# Side-chain substitutions in a minibinder against GMP synthase

The chosen site on GMP synthase (glutamine-hydrolyzing) from Pseudomonadota posed a problem of mixed chemistry. Its helices and loops presented aliphatic and aromatic groups close to charged side chains and exposed backbone, so a partner had to cover nonpolar surface while accommodating polar neighbours. The starting design was a 74-residue minibinder with two helices.

Target sequence: MLFKDEVRKIGKAIGLPSEIVERHPFPGPGLGIRIIGEVNKDRLDKLREADHIFLSELKKQNLYYSASQAYAFYLPVKSVGVVGDNRIYADVIGLRSVNTTDFMTAKATALPHEFVEHVSTRIVNEIDGISRVVYDITSKPPATIEWE

Starting binder: DNNWSERQLTDYILRYDIEAQADSIAFHKKELDKARKSGAPDAPARIKDILFRIRISTINLILLIIEYIKFKNQ

Computed backbone of the complex, before any changes:
């Protein structure tokens, strides 16, 4: 894994402008740091699928360019859901979409409620073992864009 | 199967992250073509933003490929 300083050195060595070298990763952080807990294949598969649903729907609705970064993340925290007449306890997918005009601050994208509801419905219905979807509305500051 | 080694998981993650950057570049190249043809008043600003995103994704892709080569040589 390359650290930020190594990225800057490589960028300068190949002559890239410094403002490009110092921007946050696009479209979001790497897959591995988006699982808030133990990484395993099952969780990676579910996260990929959730991320695909989110990004494809953003593109389809022409909302993708309204965000500086957009990604799904995985919370291995059991949450109650209902399948048929039964309660289940399964993991949570989070969605993060932010806008930034500088490198110091970011605000959550004001995604239409109906869009977020649609994406959430697809994720819960299509991905076994996911019972709930949340949207991270927290600004930077106080939060970071990434969760880790 | 949930019994993957750390090395298998790292390979999965690096390959996915590489593919994600490649997909981003491909998508933005299509969007660039549309923006150049649109004639809309905001087209110059959109083109500038799209080109910037392509440059960032290209840098990320190069860095990820370097990281992947290092990983494979371990």
């Amino acid at each position: 894994m390359l650290f930020k300083d190594e990225v800057r050195k490589i960028g300068k060595a190949i002559g890239l402008p410094s403002e490009i070298v110092e921007r946050h990763p696009f479209p979001g952080p790497g897959l591995g740091i988006r699982i808030i807990g133990e990484v395993n294949k099952d969780r990676l598969d579910k996260l990929r699928e959730a991320d695909h649903i989110f990004l494809s729907e953003l593109k389809k609705q022409n909302l993708y360019y309204s965000a500086s970064q957009a990604y799904a993340f995985y919370l291995p925290v059991k949450s109650v859901g209902v399948v048929g007449d039964n309660r289940i306890y399964a993991d949570v997918i989070g969605l993060r979409s932010v806008n930034t005009t500088d490198f110091m601050t970011a605000k959550a994208t004001a995604l239409p409620h109906e869009f977020v509801e649609h994406v959430s419905t697809r994720i819960v219905n299509e991905i076994d073992g996911i019972s709930r979807v949340v949207y991270d509305i927290t600004s930077k500051p106080p939060a970071t864009i990434e969760w880790e | 199967d949930n019994n993957w080694s750390e090395r298998q998981l790292t390979d999965y993650i690096l390959r996915y992250d590489i593919e994600a950057q490649a997909d981003s570049i491909a998508f933005h190249k299509k969007e660039l073509d549309k923006a150049r043809k649109s004639g809309a008043p905001d087209a110059p600003a959109r083109i500038k933003d799209i080109l910037f995103r392509i440059r960032i994704s290209t840098i990320n892709l190069i860095l990820l490929i370097i990281e992947y080569i290092k990983f494979k040589n371990q």

All structures and effects reported here came from computational prediction, and none was measured. Each candidate was built from and compared with the reference, the best design up to that point.

## Arg53 to Val, Arg55 to Leu and Asn60 to Ser

The predicted interaction was essentially unaffected by these substitutions, and they were not kept. Binder Arg53 had lain against target Phe26 and Tyr65 and hydrogen-bonded to the backbone of target Ala67, which valine only grazed. Binder position 55 made no lasting contact in either form, while Ser60 met target Pro27. Gains may have offset losses.

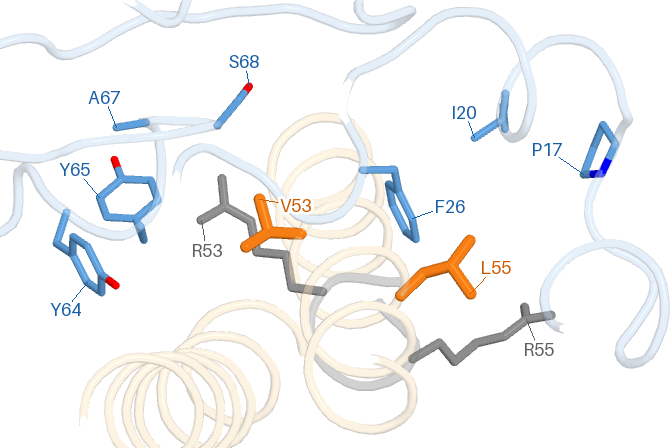
Arg53 to Val and Arg55 to Leu with target Phe26, Tyr65 and Ala67, showing old side chains in gray, new ones in orange and target residues in blue. In every panel, a dashed line is a polar contact in that particular model; the text counts only contacts that most of the models share.

## Ile59 to Val

Ile59 to Val left the modelled hold on the target about as it was, and isoleucine stayed. The shorter side chain exchanged target Leu16 for target Ile14 and Val21, suggesting that this nonpolar patch could accommodate either branched residue.

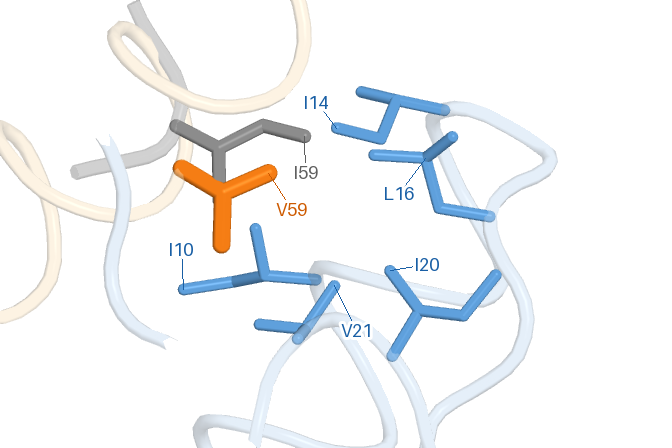
Ile59 to Val with target Ile14, Leu16 and Val21.

## Tyr12 to Arg

The Tyr12 to Arg candidate was predicted to bind far worse and was dropped. The binder's tyrosine had rested against target Leu31, Leu44 and Arg48 while hydrogen-bonding to target Asp45 and Arg48. Arginine kept the Leu44 contact and formed a salt bridge with Asp45, but brought its positive charge close to Arg48. That ion pair apparently could not repay the repulsion and the loss of a ring suited to both nonpolar and polar neighbours.

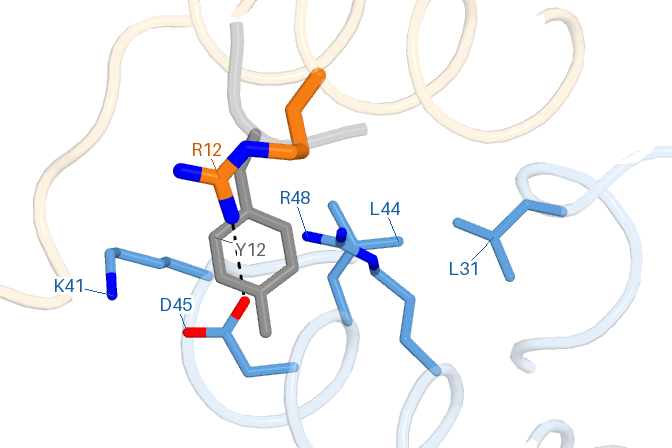
Tyr12 to Arg with target Leu31, Leu44, Asp45 and Arg48.

## Arg55 to Ser

Taken alone, Arg55 to Ser was expected to bind more tightly, and it became the reference. Neither side chain made lasting contact with the target, although binder His28 gained a hydrogen bond to target Tyr65. The effect was presumably indirect, and the local contacts did not explain it.

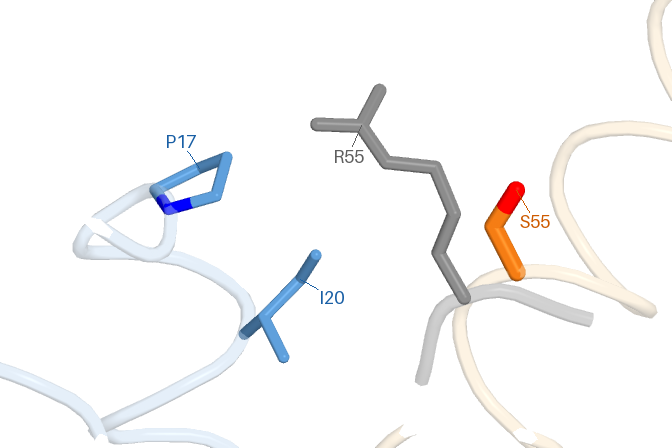
Arg55 to Ser with target Pro17 and Ile20.

## Ile50 to Leu

The Ile50 to Leu candidate showed poorer predicted binding and was set aside. Isoleucine had touched target Tyr65, whereas leucine made no stable contact. Binder His28 also lost its contact with target Tyr64 and its hydrogen bond to Tyr65. With these neighbours, moving the branch point of the side chain seemed to disturb the fit around the two rings.

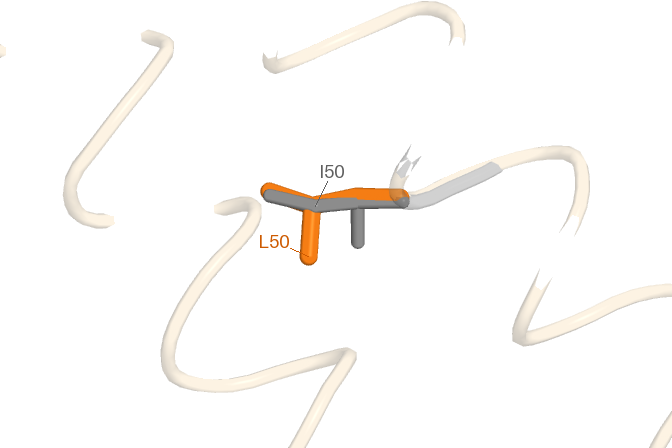
Ile50 to Leu, with the old binder overlaid on the new pose and no target residue near enough to draw.

## Trp4 to Asp, Tyr12 to His and Ile56 to Val

In the model, these substitutions greatly weakened the interface, and none was kept. Binder Asp4 lost the tryptophan's contact with target Lys41. Binder His12 only brushed target Arg48, giving up the tyrosine's hydrogen bonds and its contacts with target Leu31 and Leu44. Binder Val56 withdrew from target Ile20, and the pose shifted. The result was consistent with a need for tyrosine at position 12, without isolating it.

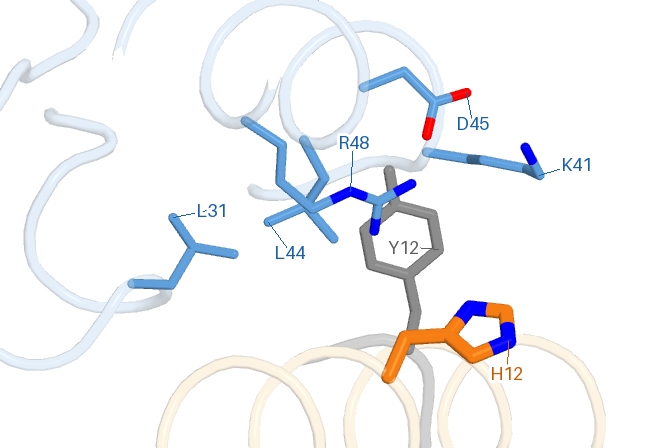
Tyr12 to His with target Leu31, Leu44, Asp45 and Arg48.

## Glu31 to Gln

The computed interaction suffered with Glu31 to Gln, so glutamate remained. It had lain against target Tyr65, which the similarly sized but neutral glutamine no longer engaged. The hydrogen bond from binder His28 and the packing of binder Arg53 against that tyrosine also disappeared, suggesting that the contacts around it depended on one another.

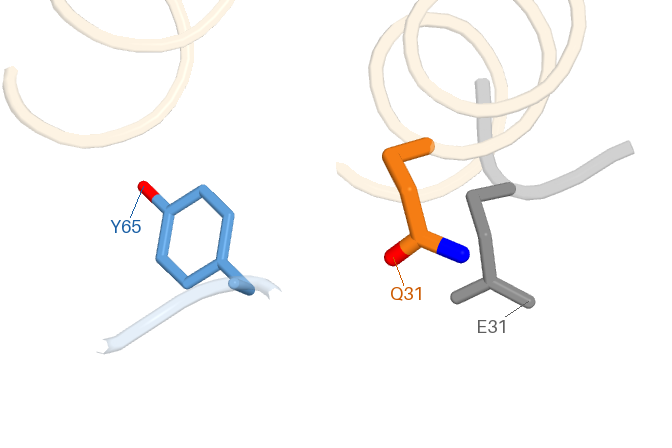
Glu31 to Gln with target Tyr65.

## Asp17 to Asn, Gln21 to Trp and Ser57 to Trp

Together these substitutions loosened the predicted hold and were discarded. Binder Asn17 kept the hydrogen bond to the backbone of target Leu31 but left target Gly30. Binder Trp21 covered target Pro25, Phe26 and Pro27 in place of glutamine's hydrogen bond to the Phe26 backbone, and binder Trp57 also pressed against Phe26. The pose shifted and hydrogen bonds to target Arg48 and Tyr65 were rearranged or lost, perhaps because the two bulky rings crowded this loop.

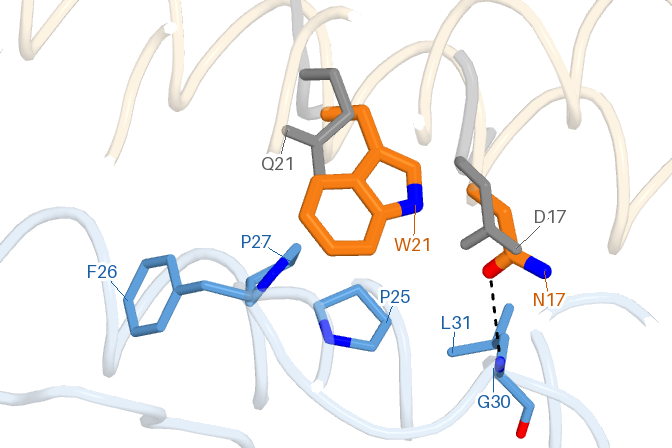
Gln21 to Trp and Asp17 to Asn with target Pro25, Phe26, Pro27, Gly30 and Leu31.

## Gln74 to Glu

The Gln74 to Glu candidate bound no differently in the prediction and was not adopted. The binder's last residue had no lasting target contact in either form, so the added charge probably had little to act on.

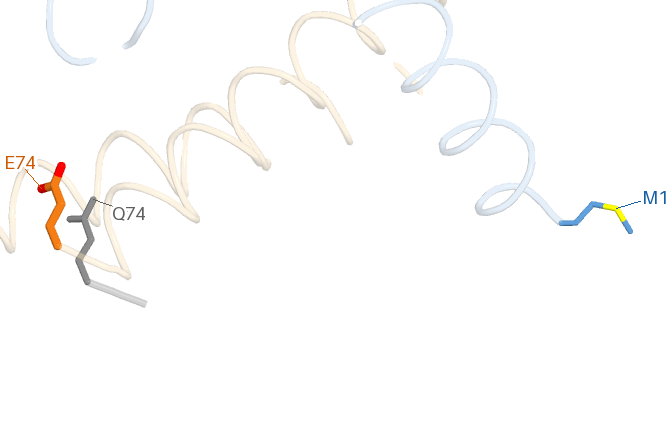
Gln74 to Glu with target Met1.

## Ser24 to Tyr, Phe27 to Tyr and Ile50 to Leu

This candidate was expected to bind more tightly and became the reference, carrying Ser55 with it. Binder Ser24 had only grazed target Tyr64, whereas tyrosine spanned target Phe26, Pro27 and Tyr64, a surface well suited to an aromatic ring. Binder Tyr27 kept target Lys59 and Tyr64 but left Tyr65, which binder Leu50 now contacted.

Binder Asp23 gained a salt bridge with target Lys59, and binder Arg46 and Asp49 engaged target Tyr65, although hydrogen bonds from binder Tyr12 and His28 were lost. No single substitution could be credited. Leu50 had been unfavourable alone, so it was either helped or outweighed by its companions.

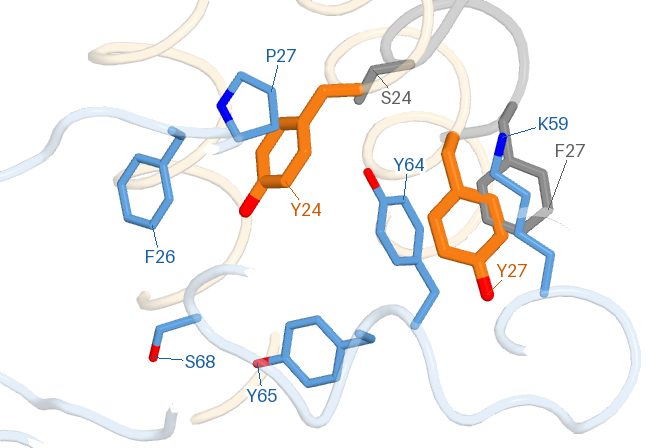
Phe27 to Tyr and Ser24 to Tyr with target Phe26, Pro27, Lys59, Tyr64 and Tyr65.

## Asn2 to Asp, Asp49 to Asn and Arg53 to Lys

This candidate showed much poorer predicted binding and was dropped. Binder Asn2 had hydrogen-bonded to the backbone of target Asp42, whereas aspartate lost that bond and placed like charges together. Binder Asn49 and Lys53 still hydrogen-bonded to target Tyr65 but no longer packed against it, and lysine also lost target Phe26 and Ala67. Repulsion and reduced packing were both plausible causes.

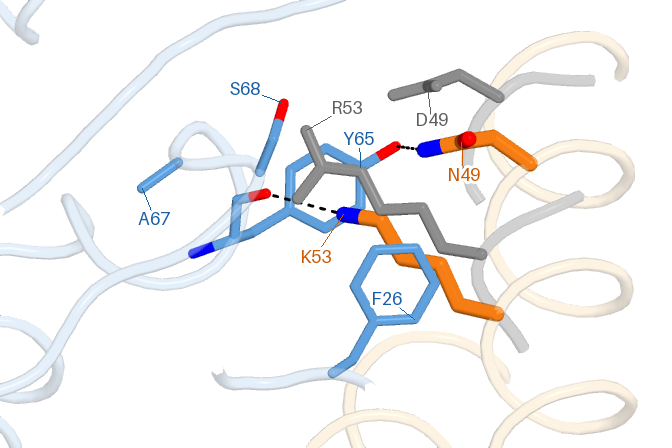
Arg53 to Lys and Asp49 to Asn with target Phe26, Tyr65 and Ala67.

## Ile56 to Val

Ile56 to Val left the modelled interface about as strong and was not carried forward. Valine kept target Phe26 but lost target Val21 and His24, while binder Ile62 gained target Ile10. Its tolerance here suggested that it had not been the main problem when combined earlier with Asp4 and His12, though the reference had since changed.

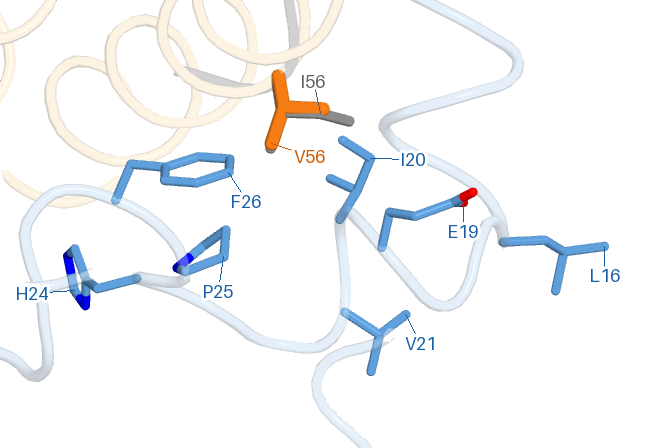
Ile56 to Val with target Val21, His24 and Phe26.

## Asp17 to His, Glu31 to Ile and Glu67 to Lys

The predicted interaction suffered heavily, and these substitutions were discarded. Binder His17 preserved the hydrogen bond to the backbone of target Leu31 and added packing there. Binder Ile31 lost target Tyr65, and binder Lys67 lost glutamate's faint contacts with target Met1 and Leu2. The pose shifted, and the cost could not be assigned to one position.

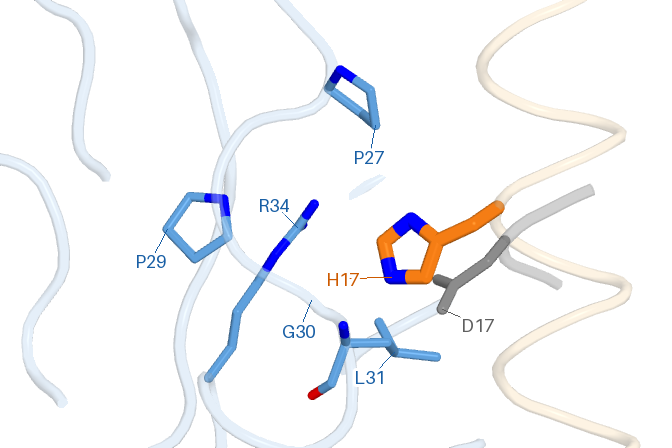
Asp17 to His with target Gly30 and Leu31.

## Tyr24 to Ala

Tyr24 to Ala loosened the computed hold, so tyrosine stayed. Alanine retained target Pro27 but could not reach target Phe26 or Tyr64. Binder His28 lost target Tyr64 and Tyr65, and the salt bridge from binder Asp23 to target Lys59 disappeared. The ring therefore seemed both to cover aromatic surface and to support neighbouring contacts.

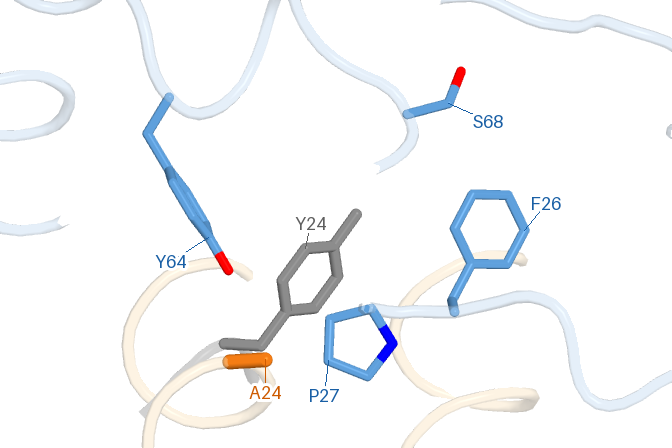
Tyr24 to Ala with target Phe26, Pro27 and Tyr64.

## Asp1 to Trp

The Asp1 to Trp candidate was predicted to bind worse and was not kept. Aspartate had brushed target Lys41, while tryptophan found no stable partner, and binder Asn2 lost target Asn40 and Asp42. Removing a negative charge near the lysine, or adding bulk, may have unsettled the binder's terminus.

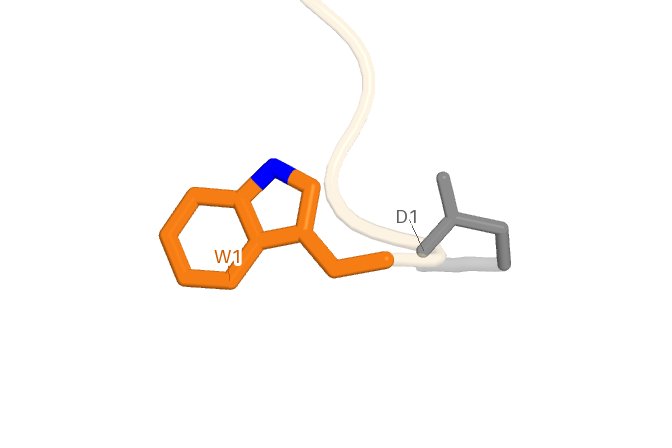
Asp1 to Trp, with the old binder overlaid on the new pose and no target residue near enough to draw.

## Ile13 to Tyr

Taken alone, Ile13 to Tyr was expected to bind less tightly, and isoleucine remained. Both touched target Gly32, but tyrosine exchanged target Leu44 for Leu31. A compact aliphatic group probably fitted this recess better than a long ring with a polar tip.

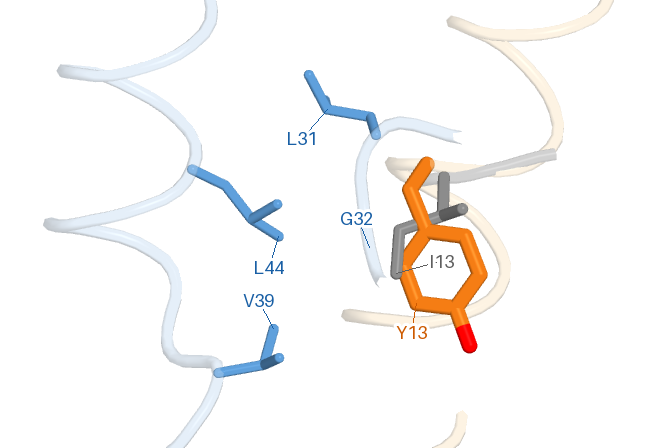
Ile13 to Tyr with target Leu31, Gly32 and Leu44.

## Asn2 to Arg, Glu31 to Val and Glu67 to Met

This candidate showed roughly unchanged predicted binding and was not adopted. Binder Arg2 lost target Asn40 and Asp42, while binder Val31 maintained contact with target Tyr65, suggesting that a negative charge was not essential there. Binder Met67 settled against target Glu6, Val7 and Ile10, and this largely nonpolar packing may have balanced the losses.

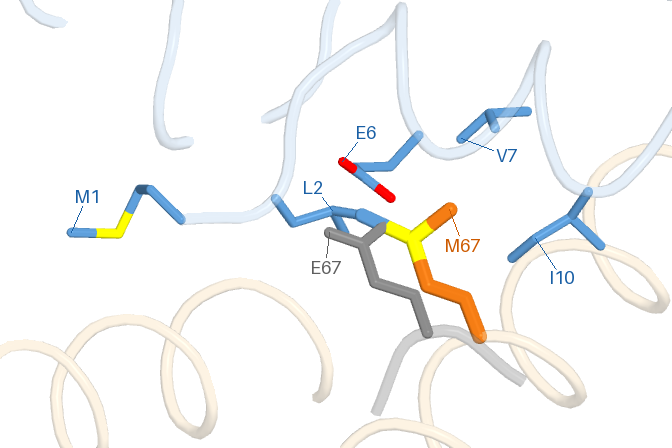
Glu67 to Met with target Glu6, Val7 and Ile10.

## Asp17 to Asn, Phe52 to Asn and Leu63 to Phe

In the model, these substitutions weakened the interface and were set aside. Binder Asn17 preserved aspartate's contacts, but the small, polar Asn52 lost the ring's packing against target Ile20 and His24. Binder Phe63 kept target Val7 while trading target Leu2 and Ile10 for Glu22. Poorer nonpolar coverage was a plausible cause, though no substitution was isolated.

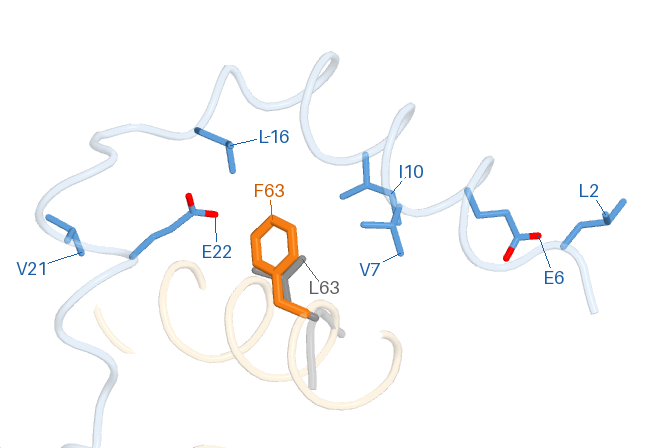
Leu63 to Phe with target Leu2, Val7, Ile10 and Glu22.

## Tyr27 to Ala

The modelled interaction suffered with Tyr27 to Ala, and tyrosine was retained. Alanine touched target Tyr65 but lost target Lys59 and Tyr64. The salt bridge from binder Asp23 also disappeared, as did the contacts of binder Arg46 and Asp49 with target Tyr65. A ring here apparently helped to organize the surrounding interface.

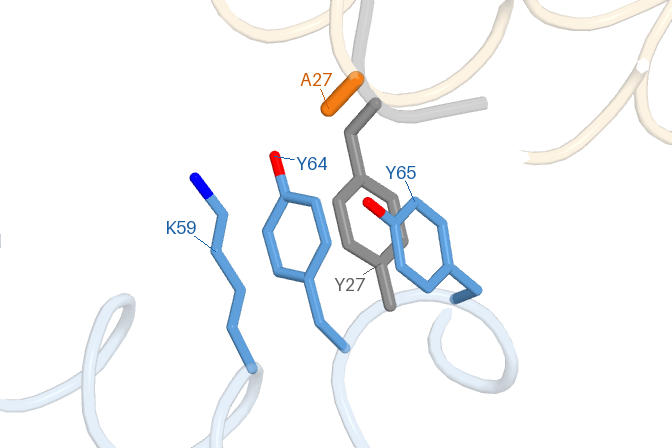
Tyr27 to Ala with target Lys59, Tyr64 and Tyr65.

## The final design and the preferences of the site

The best design overall carried Ser24 to Tyr, Phe27 to Tyr, Ile50 to Leu and Arg55 to Ser. It was predicted to bind far better than the starting design, with a confidently modelled interface.

Final binder: DNNWSERQLTDYILRYDIEAQADYIAYHKKELDKARKSGAPDAPARIKDLLFRISISTINLILLIIEYIKFKNQ

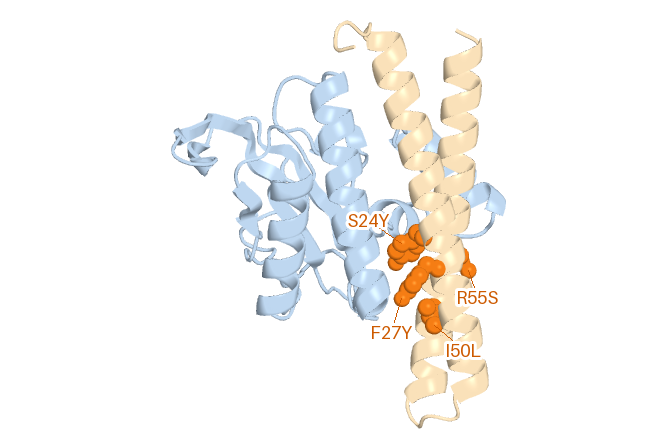
The final complex, with the target in pale blue, the binder in pale orange and side chains differing from the start as orange spheres.

The predictions favoured a binder that engaged two regions with aromatic side chains. Around target Leu31, Leu44, Asp45 and Arg48, they favoured tyrosine at binder position 12, supplying both a ring and a hydroxyl, beside a compact isoleucine at 13. Around target Phe26, Pro27, Lys59 and Tyr64, they favoured rings at binder positions 24 and 27, with neighbours such as Glu31 and Leu50 staying in contact with target Tyr65.

Along the binder's second helix, nonpolar residues at 52, 56, 59 and 63 covered the target's aliphatic surface, and valine was tolerated at 56 or 59. Serine was preferred to arginine at 55 for reasons that remained unclear. The predictions argued against positive charge beside target Arg48, tryptophan at binder position 1, tyrosine at 13 and alanine at 24 or 27. Less certainly, because these changes came in combinations, they also disfavoured negative charge beside target Asp42 and paired tryptophans against target Phe26.